The site on this target, a HAD family hydrolase from Gammaproteobacteria, poses a problem of mixed chemistry. Acidic and basic side chains lie among nonpolar ones across helices, strands and loops, so a binder must cover the oily patches while offering partners to the polar groups it takes away from water. The binder here is a nanobody of 121 residues.

Target: MLKGKAKEYELIIFDWDGTLMDSLAKIVSSMQKAGGDAGLPILDAKAVHEIIGLELGIAISQLYPEIANKDIEFVRKRYSHHYVELDQQPSLFYPGIEAMLHQLAATDKTLSIATGKSRKGLDRVLSAVDLHGMFDGTRCADETNSKPHPAMVNELLAMHGVEPGKAIVVGDTEYDMEMARRAGVDRVGVSWGAHDSERLHSYDLVGCVDTSADLADILLGNIVK

Starting design: QVQLVESGGGLVQAGGSLRLSCAASGYTYSIDGMGWFRQAPGKEREGVAAMLGSIRNTLYADSVKGRFTISRDKGKNTVYLQMDSLKPEDTATYYCAAGRFIGMEWVVSHWGQGTQVTVSS

Predicted starting complex, target first:
Amino acid sequence: MLKGKAKEYELIIFDWDGTLMDSLAKIVSSMQKAGGDAGLPILDAKAVHEIIGLELGIAISQLYPEIANKDIEFVRKRYSHHYVELDQQPSLFYPGIEAMLHQLAATDKTLSIATGKSRKGLDRVLSAVDLHGMFDGTRCADETNSKPHPAMVNELLAMHGVEPGKAIVVGDTEYDMEMARRAGVDRVGVSWGAHDSERLHSYDLVGCVDTSADLADILLGNIVK
Amino acid sequence: QVQLVESGGGLVQAGGSLRLSCAASGYTYSIDGMGWFRQAPGKEREGVAAMLGSIRNTLYADSVKGRFTISRDKGKNTVYLQMDSLKPEDTATYYCAAGRFIGMEWVVSHWGQGTQVTVSS
């Protein structure tokens, strides 16, 4: 064990899909089905993983660069339909994440969400989990600027009266890491999500972790290594 | 739809204490804070205390600092205002408010019906 005490955070900002919630397969399937409904090429999981975390319309335009605006809205509607249908079997938290969230909630730290989901989408998934009162302040892509824009983080900092040096972003994509970088906030990557961990290392991370236990150590200020 | 219901008002002698409660129903995660405003007869409504986001961002009017404490029941959408060392000048209708950040500014979006606090001399 290395000596000393790691940095103490007051505000922890989580991404949802691919970070806390094991929902990537559902997102991939829903996007593939929506593209099929529109008569568009069926993209593989790797292609869809590239855009997870972005606002849905922006994500669609990146997957299908030649797509017309009217067709973006059709794909958005079909995606939402398929996702809600699949999500009647709710996604699970990644291993150890729910226990970690309860551990953090027992401290004086503030837990918040910054997500590419719409407000409607986030409220639906939060109503399905038993974490009432766990999160203070949430930001969704349809309420402000989409990742990697720092607006979500800046709004959460202002909301909680927290200096950037006392906050940390937890995410699984380059969009999370770049959002945190632009906001001047520390960031930690998780290796189990949408983007390969090697991509995340280029963002000057506090760490990139393979387990919820290692994530908890960073967030609680325990020494890791 | 968000509804705010205040309780705990009443008549109290100067120097006494009251605890106001505000229960939010239909609360969504889009609400970024709750607080208390008050309005005395013939005066404009003024902010008393607010809890924006978390306990770390609490605001108090200068006239109530050190006497009033805002708090929240974690896991429920209920905020409290503990009012100690009450003065006749605190006599007013107290309104619960809920709001959200629009950009960097907290904006009230919902008001309660109000509860009367009367402090006798």

All structures and outcomes below are computed, and none is measured. Numbering is sequential along each chain and follows no antibody scheme. Each round mutates the parent, the best binder design so far.

## Round 1: Y29F

Binder Tyr29, in CDR1, rests against target Leu126 and Thr138, and its backbone hydrogen-bonds to Thr138. Should Y29F be expected to leave binding intact, or change it?

Result: Predicted binding changes for the worse, and the parent stays. Phe29 lies against target Asp123 and His132 instead. Binder Tyr27 reaches target Asp123, while binder Ser30 leaves target Arg119. Only a hydroxyl is removed, which suggests that it helps position the loop.

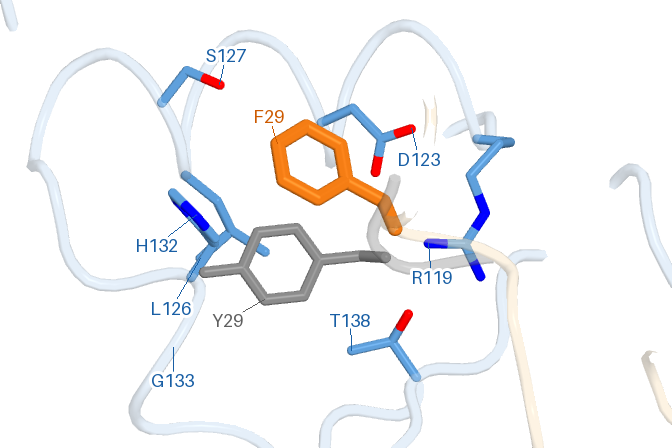
Y29F, with the old side chain in gray, the new one in orange, and target residues including Asp123, Leu126, His132 and Thr138 in blue. Dashes in these pictures mark polar contacts in a single prediction; some don't hold up in repeat predictions, and the text doesn't count them.

## Round 2: N57R

Binder Asn57, in CDR2, hydrogen-bonds to the target backbone at Ala158 and Met159 and touches His160 and Gly161. Does N57R make the modelled binder stick better?

Result: No, predicted binding is worse. Arg57 keeps its contacts with target Ala158 and His160 but loses Met159 and Gly161, and binder Tyr29 no longer nestles against target Thr138. Arginine probably fits this helix end less well than a short amide.

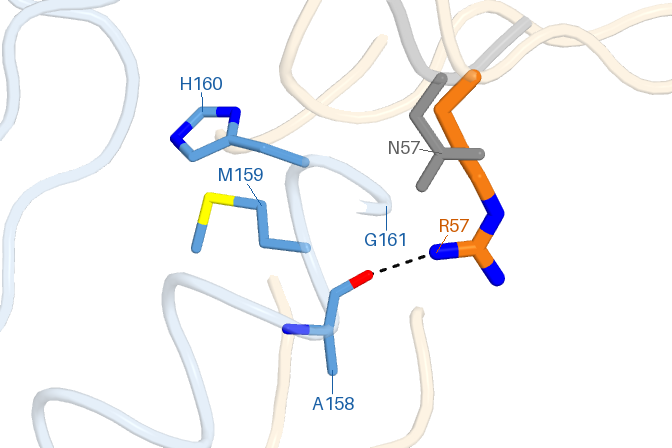
N57R beside target Ala158, Met159, His160 and Gly161.

## Round 3: N57Q

The parent still has Asn57 bonded to the target backbone at Ala158 and Met159. Would ordering N57Q be expected to give a better binder?

Result: No, the prediction is a far worse one, with no reliable placement on the target. Glutamine carries the same amide one carbon farther out, so exact reach appears to matter.

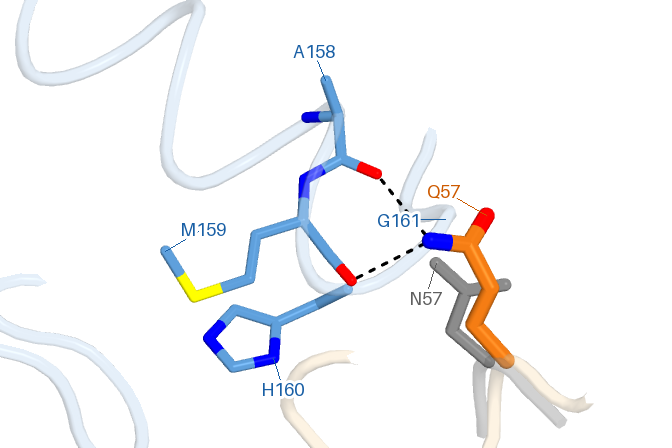
N57Q with target residues Ala158 through Gly161.

## Round 4: T58I/V108I

Neither binder Thr58, in CDR2, nor Val108, in CDR3, touches the target consistently. Would you expect T58I/V108I to loosen the binder's hold?

Result: No, the predicted hold tightens greatly, and this becomes the parent. Neither isoleucine makes a lasting contact. Binder Lys76 gains a hydrogen bond to the backbone of target Gly133. Binder Ser54 shifts from target Thr110 to Asp136 and bonds to His160 through its side chain instead of its backbone, while binder Tyr29 loses its packing against target Thr138. The effect may be indirect, through loop positioning, and neither mutation can be credited alone.

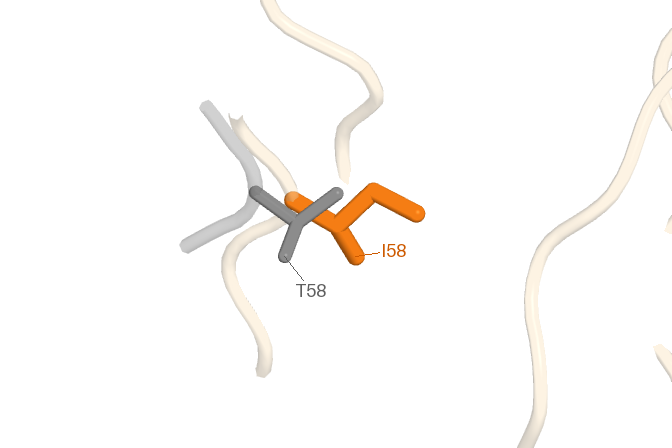
T58I, with no target residue near enough to draw.

## Round 5: Y29D/N57P

Binder Tyr29 now touches target Leu126 and bonds to Thr138, while binder Asn57 bonds to the backbone of target Met159 and touches His160. Is the predicted effect of Y29D/N57P on affinity positive, negative or null?

Result: Strongly negative in the prediction, with no dependable bound structure. Aspartate removes an aromatic surface, and proline removes an amide while constraining the backbone. Either or both could be responsible.

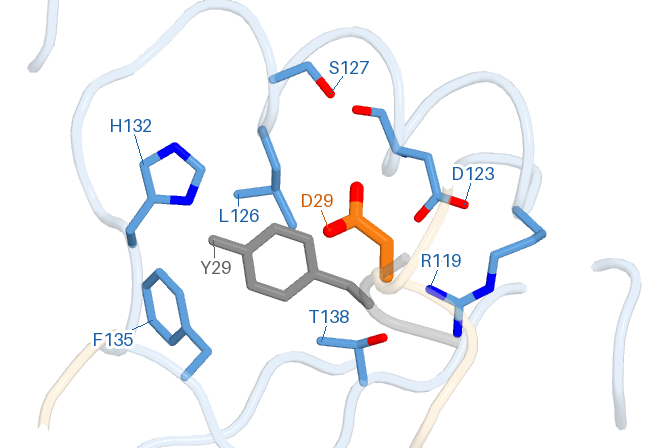
Y29D laid onto the parent's pose, near target Asp123, Leu126 and Thr138.

## Round 6: T28H/N57W

Binder Thr28, in CDR1, only grazes target Asp123, whereas binder Asn57 engages target Met159 and His160. True or false: T28H/N57W is predicted to cost some binding.

Result: True, much of the predicted binding is lost, and the binder's position becomes uncertain. A bulky indole plausibly cannot stand in for the small amide, though His28 may contribute too.

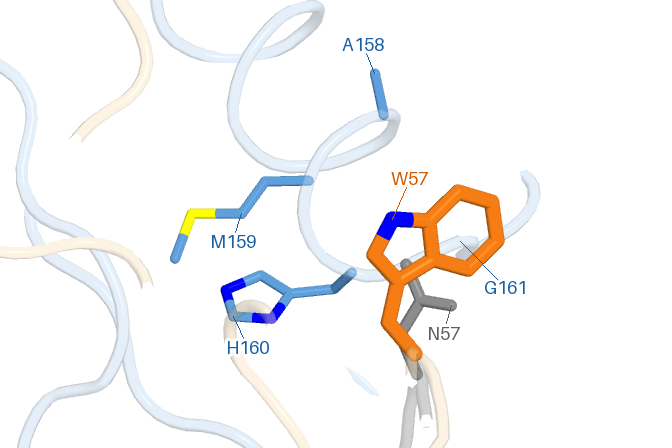
N57W near target Ala158, Met159, His160 and Gly161.

## Round 7: Y29E

Binder Tyr29 leans on target Leu126, with its backbone bonded to Thr138. Should Y29E leave predicted binding intact, or change it?

Result: It changes the prediction for the worse. Glu29 merely brushes target Asp123. Binder Ser30, Phe101 and Trp106 lose contact with target Arg119, Glu155 and Met159, respectively, although binder Ser54 gains hydrogen bonds to target Thr110 and His160. A carboxylate probably suits neither the nonpolar leucine nor the nearby aspartate.

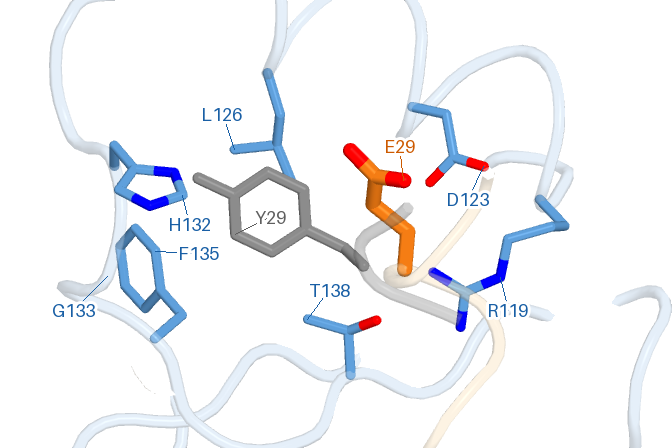
Y29E among target Arg119, Asp123, Leu126 and Thr138.

## Round 8: S54R

Binder Ser54, in CDR2, sits against target Asp136 and hydrogen-bonds to His160. Is S54R predicted to make the binder stick better?

Result: No, computed binding is far worse. Arg54 does form a salt bridge with target Asp136, and binder Gly53 and Asn57 gain bonds to the target backbone. However, binder Arg56 loses its bond to target Asp108, and binder Phe101 loses its hold on target Arg139 and Glu155. Making room for arginine seems to cost more than the charge pair returns.

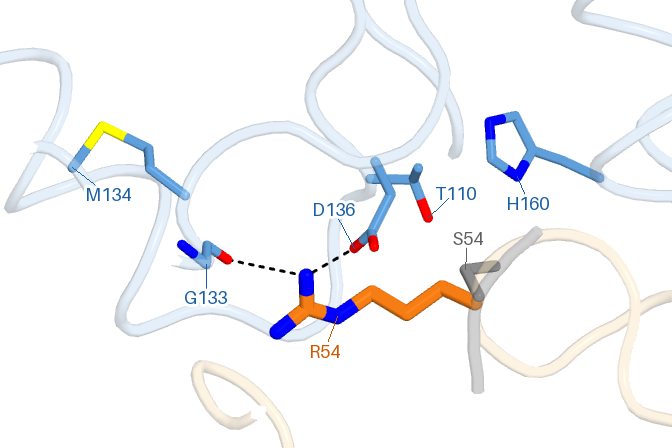
S54R with target Thr110, Asp136 and His160.

## Round 9: L52K/N57Y

In CDR2, binder Leu52 skims target Met159 and His160, the same residues that binder Asn57 engages. Would ordering L52K/N57Y be expected to give a better binder?

Result: No, a far worse one is predicted, and no trustworthy complex emerges. A charge near methionine or a large ring in place of the amide could each be unfavorable, but their effects cannot be separated.

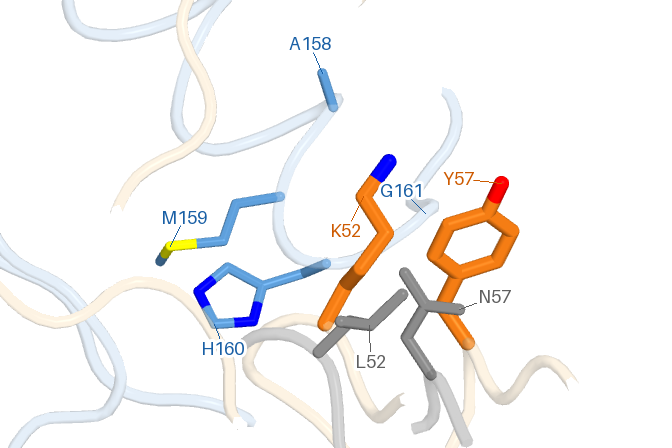
L52K/N57Y beside target Ala158 through Gly161.

## Round 10: R56H

Binder Arg56, in CDR2, forms a salt bridge with target Glu10 and hydrogen-bonds to the backbone of Asp108. Would you expect R56H to loosen the hold?

Result: Yes, the modelled hold loosens. His56 still touches target Glu10 and bonds to Asp108, but the salt bridge is gone. Binder Ser54 shifts toward target Thr110, and binder Phe101 and Trp106 lose some packing. Histidine is shorter and mostly neutral, which likely makes it a poorer partner for glutamate.

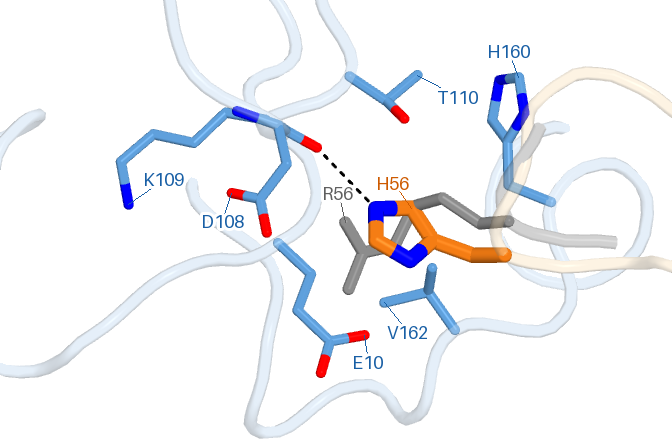
R56H near target Glu10, Asp108 and Thr110.

## Round 11: F101L

Binder Phe101, in CDR3, lies against target Glu155, Ala158 and Met159, and its backbone bonds to Arg139. Is the computed effect of F101L on affinity positive, negative or null?

Result: Positive in the prediction, so F101L joins T58I/V108I in the parent. Leu101 has the same partners, and the contacts do not explain the gain. A smaller nonpolar side chain may simply fit this helix face more comfortably.

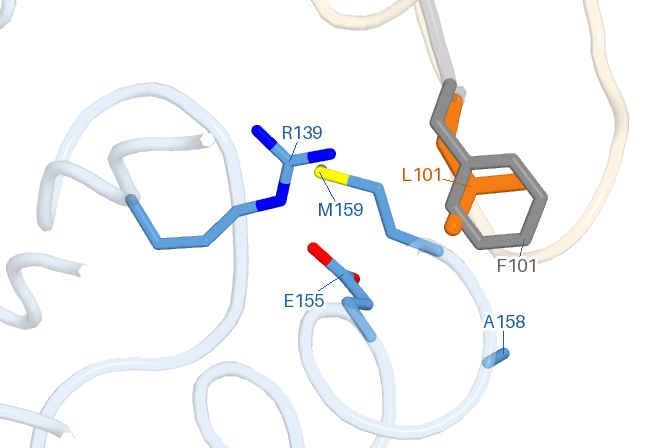
F101L with target Arg139, Glu155, Ala158 and Met159.

## Round 12: Y27V/R56N

Binder Tyr27, in CDR1, has no consistent target partner, while binder Arg56 pairs with target Glu10, bonds to Asp108 and touches Val162. True or false: Y27V/R56N would cost some predicted binding.

Result: True, the predicted loss is large. Val27 meets target Asp123, but Asn56 scarcely reaches target Asp108, and binder Ser54 loses its bond to target His160. Losing the long, positive side chain is a plausible cause, as with R56H, though Val27 may share the blame.

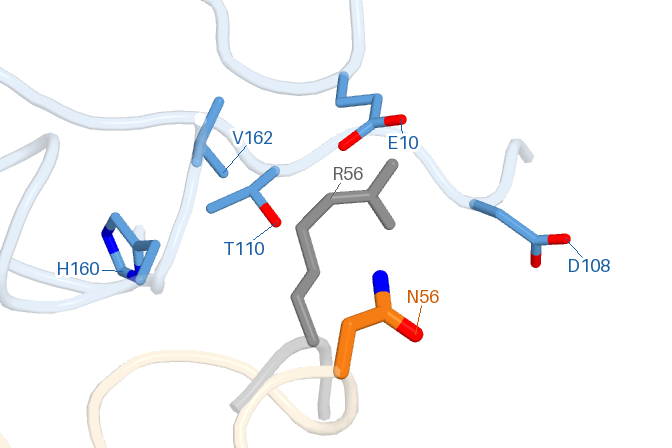
R56N near target Glu10, Asp108 and Val162.

## Round 13: N57R

In the current parent, Asn57 bonds to the backbone of target Met159 and touches His160. Should N57R be expected to leave binding intact in this setting, or change it?

Result: Predicted binding changes greatly for the worse. Arg57 bonds to target Ala158 instead, and binder Ser54 loses its bond to target His160. The penalty exceeds that in round 2, perhaps because this parent has that additional side-chain bond to lose.

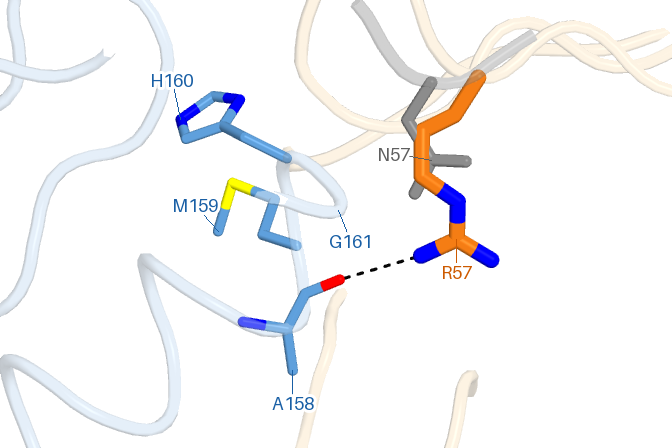
N57R with target Ala158, Met159, His160 and Gly161.

## Round 14: Y29W/N57A

Binder Tyr29 contacts target Leu126 and Thr138, and binder Asn57 contacts target Met159 and His160. Does Y29W/N57A make the modelled binder stick better?

Result: No, predicted binding is far worse, with no settled arrangement of the complex. Tryptophan may not fit where tyrosine does, and alanine's side chain cannot hydrogen-bond. Neither explanation is tested alone.

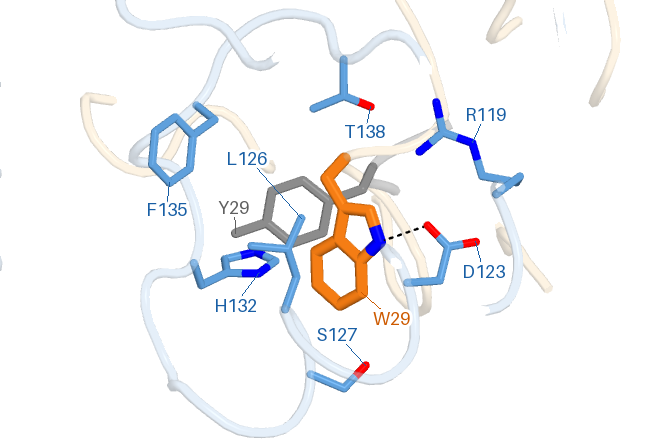
Y29W among target Leu126, His132, Phe135 and Thr138.

## Round 15: L101F/W106F

In CDR3, binder Leu101 covers target Glu155, Ala158 and Met159 and bonds through its backbone to Arg139. Binder Trp106 also rests on target Met159. Would ordering L101F/W106F be expected to give a better binder?

Result: No, a far worse one is predicted, and the parent stays. Phe101 retains only target Met159, Phe106 makes no lasting contact, and binder Lys76 lets go of target Gly133. Binder Ser54 and Asn57 gain some contacts. The loss is larger than the gain from F101L, hinting that shrinking Trp106 also hurts.

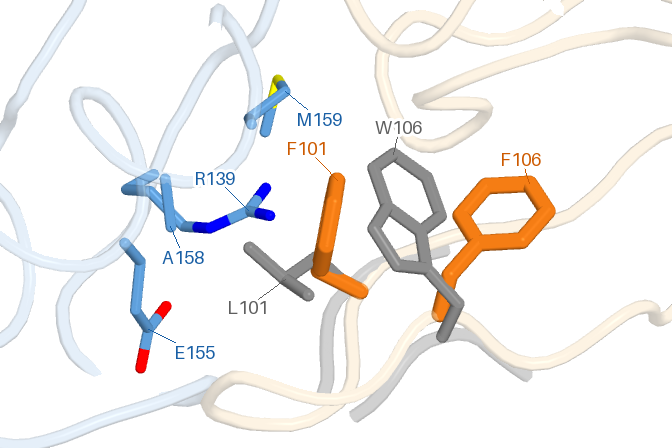
L101F/W106F beside target Arg139, Glu155, Ala158 and Met159.

## What the predictions favor

The best design is T58I/V108I/F101L. It is predicted to bind far better than the starting design, and its interface is modelled with confidence.

Final design: QVQLVESGGGLVQAGGSLRLSCAASGYTYSIDGMGWFRQAPGKEREGVAAMLGSIRNILYADSVKGRFTISRDKGKNTVYLQMDSLKPEDTATYYCAAGRLIGMEWVISHWGQGTQVTVSS

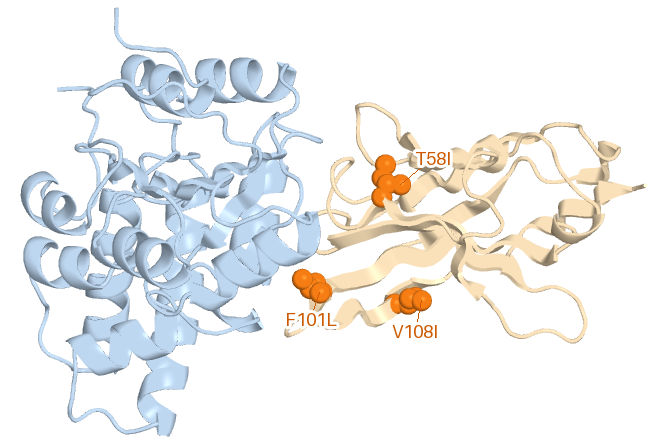
The final complex, with the target in pale blue, the binder in pale orange and the T58I/V108I/F101L side chains as orange spheres.

The predictions favor a close fit around target Ala158 through His160. Binder Asn57 supplies a short amide to the backbone there, and every variant that replaces it fares worse. Nonpolar binder Leu101, Met104 and Trp106 cover the adjoining helix face, with leucine preferred to phenylalanine at 101. Elsewhere on the binder, the predictions favor tyrosine at 29 against target Leu126, a small polar serine at 54, and the isoleucine pair at 58 and 108, away from direct contact.

Among the charges, binder position 56 does best with a long, positive side chain that reaches target Glu10. The modelled interface also pairs binder Asp32 with target Arg139, binder Arg100 with target Glu143, and binder framework residues Arg72 and Lys76 with target Asp136, though no round tests these pairs.

The predictions argue against lengthening binder Asn57, putting an acid or phenylalanine at 29, neutralizing 56, or placing arginine at 54, where a new salt bridge comes at the expense of existing contacts.